# An antibody Fv against a glyoxalase-like protein

Our starting design was an antibody Fv, seated across a helix, a loop and a strand of a glyoxalase-like domain-containing protein from Micrococcales. Every structure and every effect on binding here was computed, not measured.

Target: MASVLAGLDHIQLPVTDLAASSAWYERLLGFRVLTDYGSSAMLRAEGGPDLMLWEAPGHSPMKLMVSGEERPVFFLRTTEIHALAERFAAEGVDVESFDDGGFALFLKFFDPDGTLLGLIQHAA

Starting design: VH: QVQLQESGPGLVKPSQTLSLTCSFSGFEFTNNRMRIGWIRQPSGKGLEWLAYINGNDDKYYNPSLKSRLTISKDTSKNQVSLKITSVTAADTAVYFCARTALRALFYWGQGTLVTVSS VL: DIQMTQSTSSLSASVGDRVTITCRASQRIKNYLAWYQQKPGKAVKLLIYYASSLLSGVPSRFSGSGSGTDYTLTISSLQQEDFATYFCQQGYSSTVTFGQGTKLEIK

Predicted starting complex, target first:
Amino acid sequence: MASVLAGLDHIQLPVTDLAASSAWYERLLGFRVLTDYGSSAMLRAEGGPDLMLWEAPGHSPMKLMVSGEERPVFFLRTTEIHALAERFAAEGVDVESFDDGGFALFLKFFDPDGTLLGLIQHAA
Amino acid sequence: QVQLQESGPGLVKPSQTLSLTCSFSGFEFTNNRMRIGWIRQPSGKGLEWLAYINGNDDKYYNPSLKSRLTISKDTSKNQVSLKITSVTAADTAVYFCARTALRALFYWGQGTLVTVSS
Amino acid sequence: DIQMTQSTSSLSASVGDRVTITCRASQRIKNYLAWYQQKPGKAVKLLIYYASSLLSGVPSRFSGSGSGTDYTLTISSLQQEDFATYFCQQGYSSTVTFGQGTKLEIK
Repeated sequence: MASVLAGLDHIQLPVTDLAASSAWYERLLGFRVLTDYGSSAMLRAEGGPDLMLWEAPGHSPMKLMVSGEERPVFFLRTTEIHALAERFAAEGVDVESFDDGGFALFLKFFDPDGTLLGLIQHAA
Repeated sequence: QVQLQESGPGLVKPSQTLSLTCSFSGFEFTNNRMRIGWIRQPSGKGLEWLAYINGNDDKYYNPSLKSRLTISKDTSKNQVSLKITSVTAADTAVYFCARTALRALFYWGQGTLVTVSS
Repeated sequence: DIQMTQSTSSLSASVGDRVTITCRASQRIKNYLAWYQQKPGKAVKLLIYYASSLLSGVPSRFSGSGSGTDYTLTISSLQQEDFATYFCQQGYSSTVTFGQGTKLEIK
């Protein structure tokens, strides 16, 4: 049977301050706010599913734990990983690691609430 | 823009304590992976790392010098300080402040010369 | 701890030459290797991080390579402004060590 799904529509994250996090995602990662719903906002990058931020005062960061080790909750694709790494360095973004996996470069970093995210740049 | 500026006494007598201050601007110093620290260079010699401090106040010292070094920060003043006790002529050097990113020293101050002389 | 060795302390070359500077770590450092340039009386400046990643604003004639314990800085066509001392540095461990430096002098 052919697939009845058209794709992944959006991913959701809790944030403690919606306005500050939306601005951070715009400024550092190049998302645009598409719609502000008051207690949440939908953000869009050039490709992939949209990102929905939910204002959740007092939340714990979303975490993916595998065998006691924290891993990025998702990865963002880029062709400009070195430029982002330098900008993160200048802005003081909390970068966990920068690794060469052979088939891709990986940069793991935390958002303002301590959610671990990844950048991936595939080899040419 | 990230800026780092060292200040120090210029001249220190042997057996005294050398105190250095790094004033920084252009970033928030709040996470545990960002480190600010001190590197020194005697005239005509190489670079020697002395100490780091991170935004969580964890401290790291060069093992060969650890007993003489104290690093601290004052976040209200955007300053990181280093003390070196019991100085000798071997401590005469240019002292640099630097900030890490991506496990490298991305930002350096201009350096301040300290001479230990009686 | 981790020793960084630059086996050549001084190197003479002419403008236009291809120059290679080497650095060896006493153990594997997972490409957490940086290269720095220092001109006489000047501040230290980063050229390359993560073994091969060129900092923006650094001329493309500079490149880094290597893995494991052996790392190389290459200047493909030496310019007048490249005469300086070059240091490698490991960022793998919680302590920091530099190579001894390689002074590049005009021939």

Numbering runs sequentially along each chain. On the target helix, heavy-chain R99, A101, F106 and Y107 gathered around A89, while light-chain L55 and S56 met E86. Heavy-chain L102 spanned target A85 and V95. In the target loop, G92 took a backbone hydrogen bond from heavy-chain N31, and D94 formed a salt bridge with heavy-chain R33. Light-chain Y49 and Y50 lay against F98 on the target strand.

## Heavy-chain N31Y + light-chain L55H

With the starting design as the baseline, heavy-chain N31Y + light-chain L55H lowered predicted affinity. The tyrosine lost asparagine's hold on target G92 and D94. The histidine hydrogen-bonded to target E86, as did light-chain Y49, but light-chain S56 lost its bonds there. The new contacts apparently did not repay the losses.

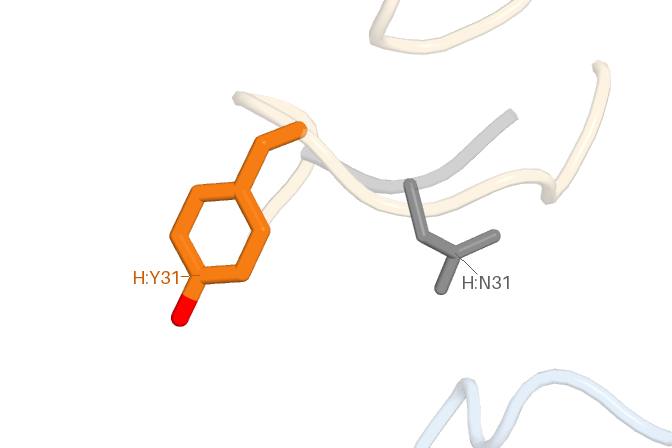
Heavy-chain N31Y, with the old binder laid onto the new pose, the old side chain gray and the new orange; target residues, blue elsewhere, are too distant to draw. Throughout, dashed lines are the polar contacts of just the one model drawn; some don't hold up in repeat predictions, and the text doesn't count them.

## Heavy-chain L102F + F106L

Relative to the incumbent, our best design so far, heavy-chain L102F + F106L was predicted to be neutral for binding. The new phenylalanine left target V95 and spread over A85, E86 and A89, while the smaller leucine only grazed A89. One substitution may have offset the other. Neither was kept.

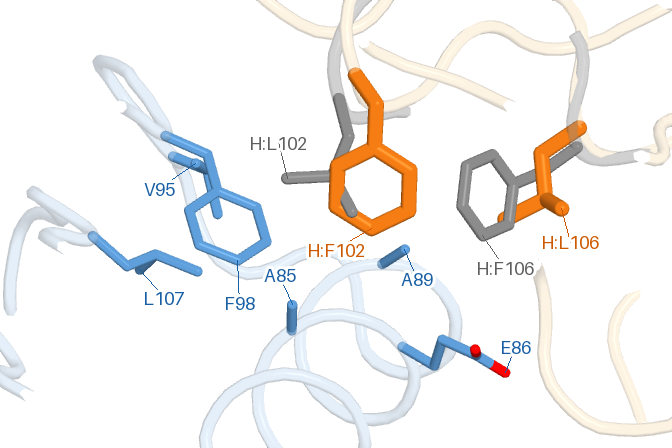
Heavy-chain L102F + F106L with target A85, E86, A89, V95, F98 and L107.

## Heavy-chain N31K + light-chain L55H

Heavy-chain N31K + light-chain L55H left the Fv a much weaker predicted binder. This variant could not be placed reliably, so contacts offered no explanation. It differed from the first variant only at heavy-chain 31, suggesting that lysine fitted there even less well than tyrosine, despite the acidic target D94 nearby.

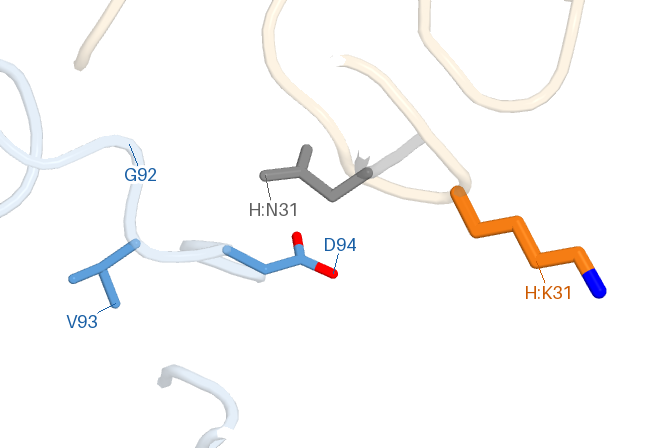
Heavy-chain N31K with target G92, V93 and D94.

## Heavy-chain E28P + L102H

Given heavy-chain E28P + L102H, the Fv was expected to bind better. Histidine kept leucine's packing against target A85 and V95 and added a hydrogen bond to the A85 backbone, which a hydrocarbon side chain cannot do. Proline brushed target E91 and G92, where glutamate had made no lasting contact; it may have stiffened its loop or relieved charge repulsion. Heavy-chain N31 lost its bond to target G92. Either substitution could have supplied the gain, and both entered the incumbent.

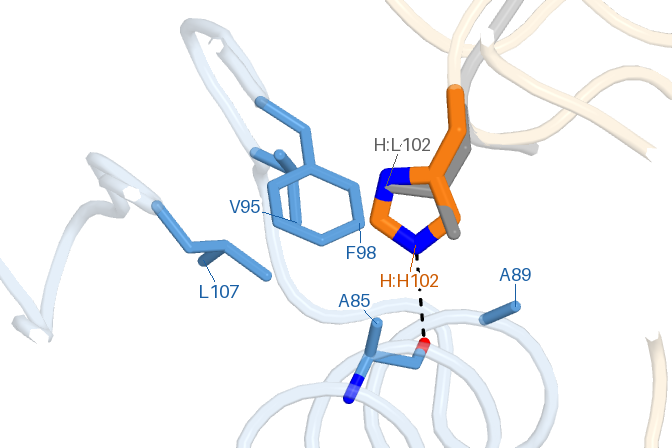
Heavy-chain L102H with target A85, A89, V95, F98 and L107.

## Light-chain S53M + T95L

Next came light-chain S53M + T95L: by prediction, a better binder. Serine had by now only skimmed target H82 and F98, whereas methionine rested against F98 and D99, its long nonpolar side chain plausibly suiting the aromatic ring. Light-chain 95 made no stable contact before or after.

Elsewhere, heavy-chain N31 recovered its bond to target G92, and heavy-chain R33 and Y107 gained packing, while light-chain Y50 released target D99 and D100. The credit could not be divided, and both substitutions were carried forward.

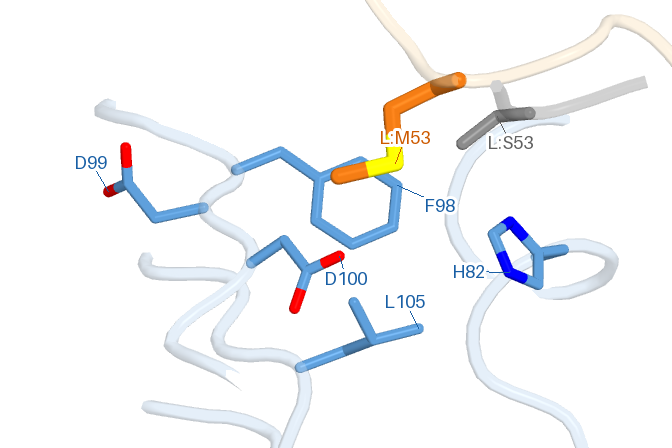
Light-chain S53M with target H82, F98, D99, D100 and L105.

## Heavy-chain N32D + H102F

For heavy-chain N32D + H102F, predicted binding was down against the new incumbent. Phenylalanine extended the packing to target F98 and L107 but gave up the A85 backbone bond. Heavy-chain 32 still had no lasting contact, yet its neighbours N31 and R33 lost, respectively, a bond to target G92 and packing against D94. Either the missing bonds or the added negative charge could have been responsible.

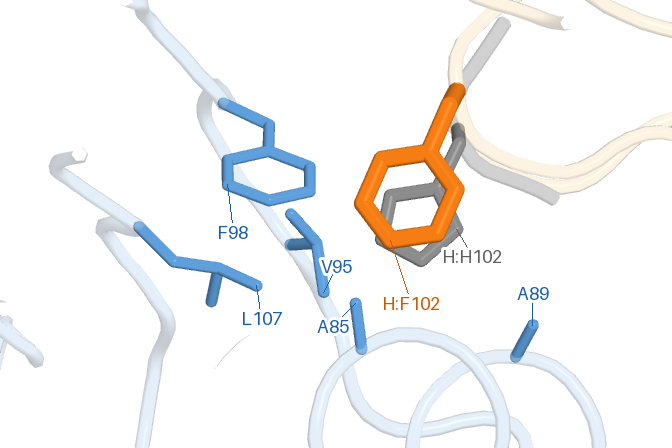
Heavy-chain H102F with target A85, A89, V95, F98 and L107.

## Heavy-chain M34H + light-chain L54H

Against the incumbent, heavy-chain M34H + light-chain L54H lowered modelled affinity. Where methionine had simply leaned on target G92, histidine packed against G92 and V93 and hydrogen-bonded to their backbones. Light-chain 54 stayed at the fringe of target E86, and heavy-chain Y107 lost its packing against target A90. The contacts did not clearly explain the decline.

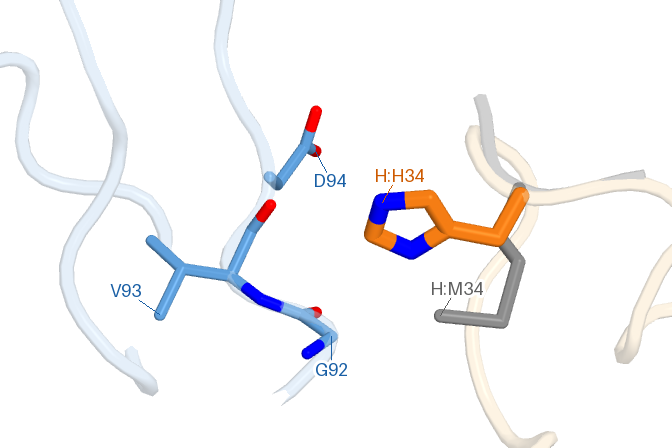
Heavy-chain M34H with target G92, V93 and D94.

## Heavy-chain Y107F + light-chain L54I

Heavy-chain Y107F + light-chain L54I was computed to be about neutral for binding. Without the hydroxyl, the ring lost its bond to the target A90 backbone but still covered A89 and A90. Isoleucine, like leucine, hardly reached target E86. The ring therefore seemed more important than its hydroxyl. The incumbent stayed.

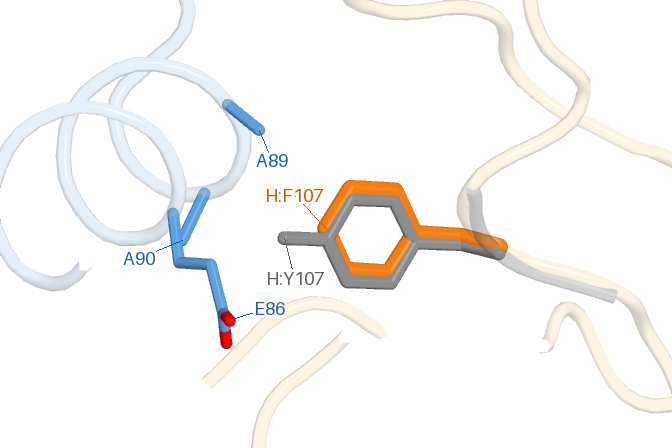
Heavy-chain Y107F with target E86, A89 and A90.

## Heavy-chain N31A + F106M

Heavy-chain N31A + F106M made the Fv a far weaker binder in the model. Alanine stayed against target D94 but lost the G92 bond. Methionine scarcely met target A89, where phenylalanine had packed, and heavy-chain Y107 lost packing against target A90. Loosening the loop and helix contacts together may explain the large drop.

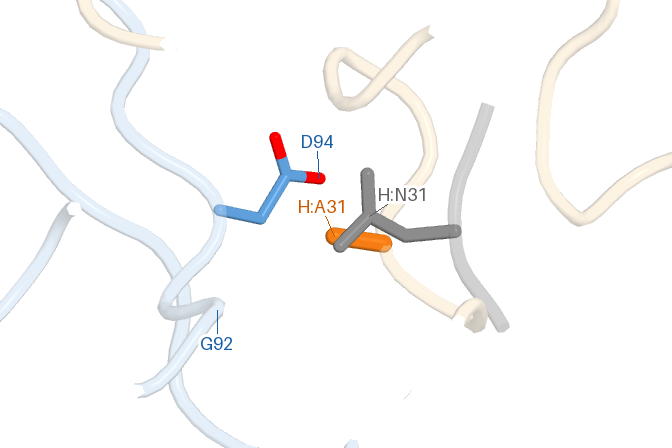
Heavy-chain N31A with target G92 and D94.

## Heavy-chain R99S + light-chain L55F

With heavy-chain R99S + light-chain L55F, the Fv was expected to bind much worse. Arginine had hydrogen-bonded to the target A89 backbone, and leucine had rested against E86. Serine may have been too short, or phenylalanine too bulky, but no trustworthy pose emerged to tell us.

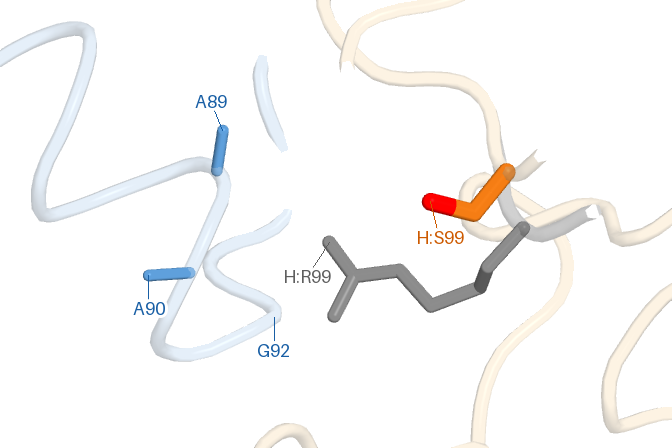
Heavy-chain R99S with target A89, A90 and G92.

## Heavy-chain N31G + F106A

Then came heavy-chain N31G + F106A: a far poorer predicted binder. These substitutions removed the amide that met target G92 and D94 and the ring that covered A89. That plausibly stripped away support, although the variant's placement was too uncertain to show new contacts.

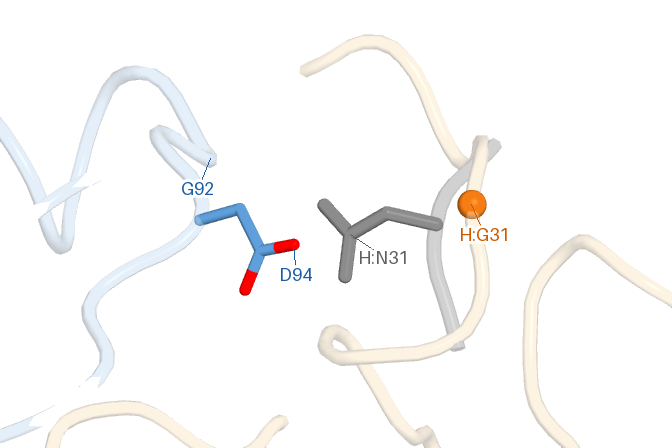
Heavy-chain N31G, laid onto the earlier design's pose, with target G92 and D94.

## Light-chain Y50N + S56K

The call for light-chain Y50N + S56K was that predicted binding stayed flat. Asparagine traded tyrosine's packing against target S97 and F98 for a bond to the F98 backbone. Lysine lost serine's side-chain bond to target E86 but kept the one from its own backbone. Heavy-chain H102 gained contact with target F98, while heavy-chain R33 lost packing against D94. The exchanges apparently balanced, and the incumbent stayed.

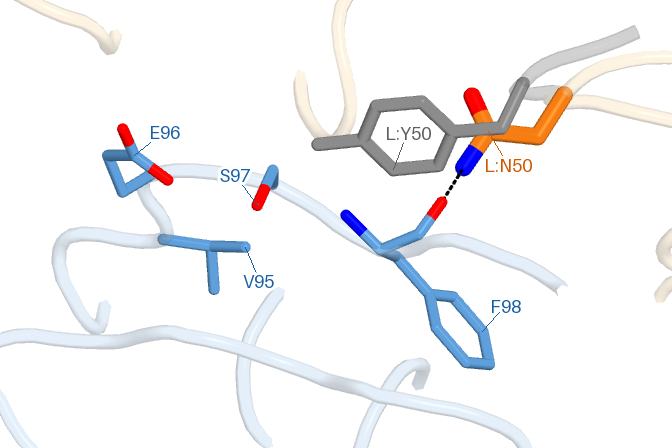
Light-chain Y50N with target V95, E96, S97 and F98.

## Heavy-chain H102F + F106A

Compared with the incumbent, heavy-chain H102F + F106A sharply lowered predicted affinity. The new phenylalanine covered target A85, E86, A89 and F98, but lacked histidine's backbone bond and V95 contact. Alanine lost hold of target A89, and other contacts with G92, D94 and F98 fell away. A ring at heavy-chain 102 seemingly could not make up for all this.

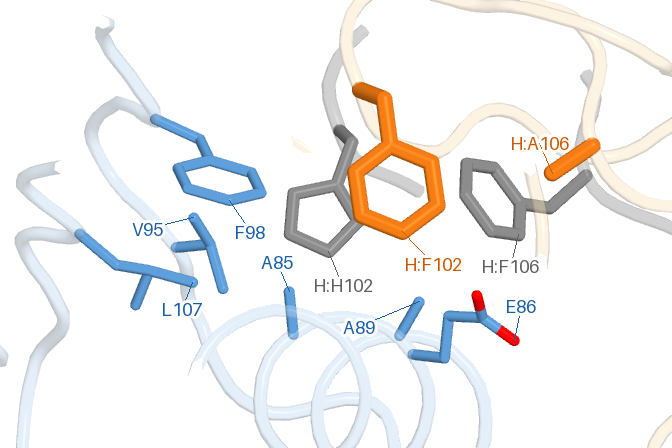
Heavy-chain H102F + F106A with target A85, E86, A89, V95, F98 and L107.

## Heavy-chain F27I + F106L

Heavy-chain F27I + F106L was predicted to be highly detrimental to binding, and gave no dependable pose. Heavy-chain F27 had only grazed target A90, though it may have supported its own loop. F106L again removed the ring over target A89; it had been tolerated earlier, but alongside heavy-chain F102, which may have compensated.

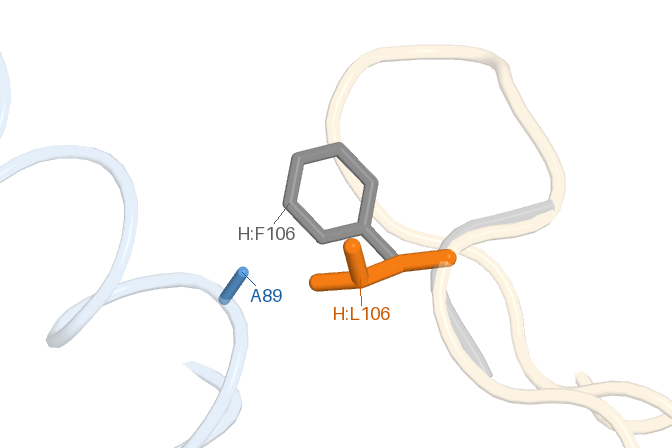
Heavy-chain F106L, laid onto the earlier design's pose, with target A89.

## Heavy-chain Y107M + light-chain S56N

Heavy-chain Y107M + light-chain S56N left a much weaker predicted binder. Methionine merely brushed target A90, losing tyrosine's packing and hydrogen bond, while asparagine held target E86 only through its own backbone. The light chain gained contacts around target H82, D99 and D100, but the heavy chain lost others at A90, G92 and D94. Since variants with heavy-chain F107 or light-chain K56 had been tolerated, the missing ring was the likelier cause.

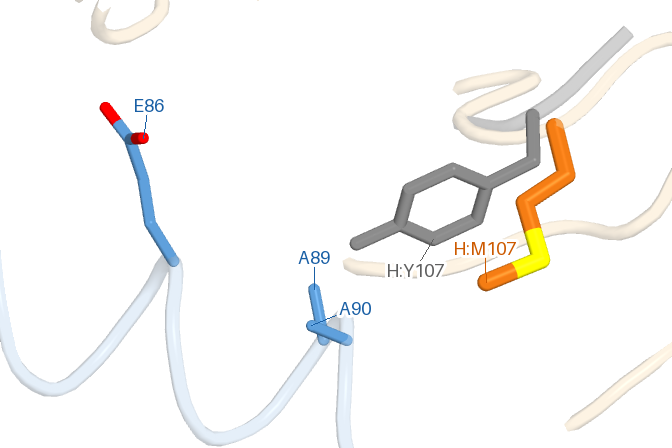
Heavy-chain Y107M with target E86, A89 and A90.

## Heavy-chain E28P + L102H and light-chain S53M + T95L

The best design overall carried these four substitutions. It was predicted to bind far better than the start, with a confidently modelled interface.

Final design: VH: QVQLQESGPGLVKPSQTLSLTCSFSGFPFTNNRMRIGWIRQPSGKGLEWLAYINGNDDKYYNPSLKSRLTISKDTSKNQVSLKITSVTAADTAVYFCARTAHRALFYWGQGTLVTVSS VL: DIQMTQSTSSLSASVGDRVTITCRASQRIKNYLAWYQQKPGKAVKLLIYYASMLLSGVPSRFSGSGSGTDYTLTISSLQQEDFATYFCQQGYSSLVTFGQGTKLEIK

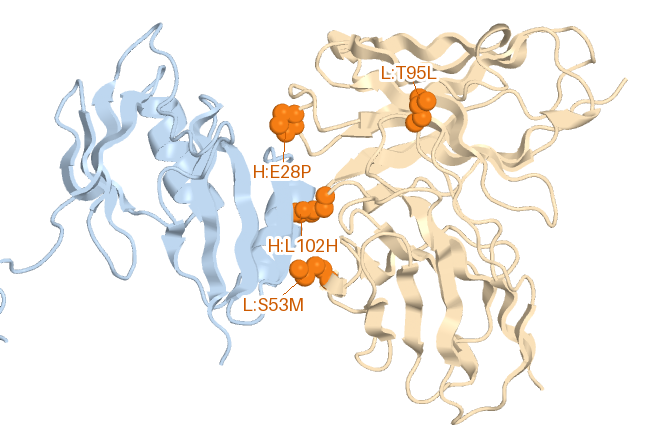
The final complex, with the target pale blue, the binder pale orange and the side chains that differ from the start as orange spheres.

So what did this target want? Substitutions came in pairs, so preferences at single positions remain inferences. On the target helix, the predictions favored aromatic rings at heavy-chain 106 and 107 over A89 and A90, with heavy-chain R99 and H102 hydrogen-bonding to the backbone. At the target loop, they favored heavy-chain N31 and M34 against G92 and heavy-chain R33 paired with D94. From the light chain, they favored methionine at 53 against target F98, and leucine at 55 with a backbone bond from 56 at target E86. Heavy-chain P28 and light-chain L95 accompanied the gains with little or no contact.

The predictions argued against replacing heavy-chain N31 or R99 or light-chain L55, swapping heavy-chain H102 for phenylalanine, or removing either helix-facing ring without compensation. They favored holding the helix and loop together over simply adding contacts.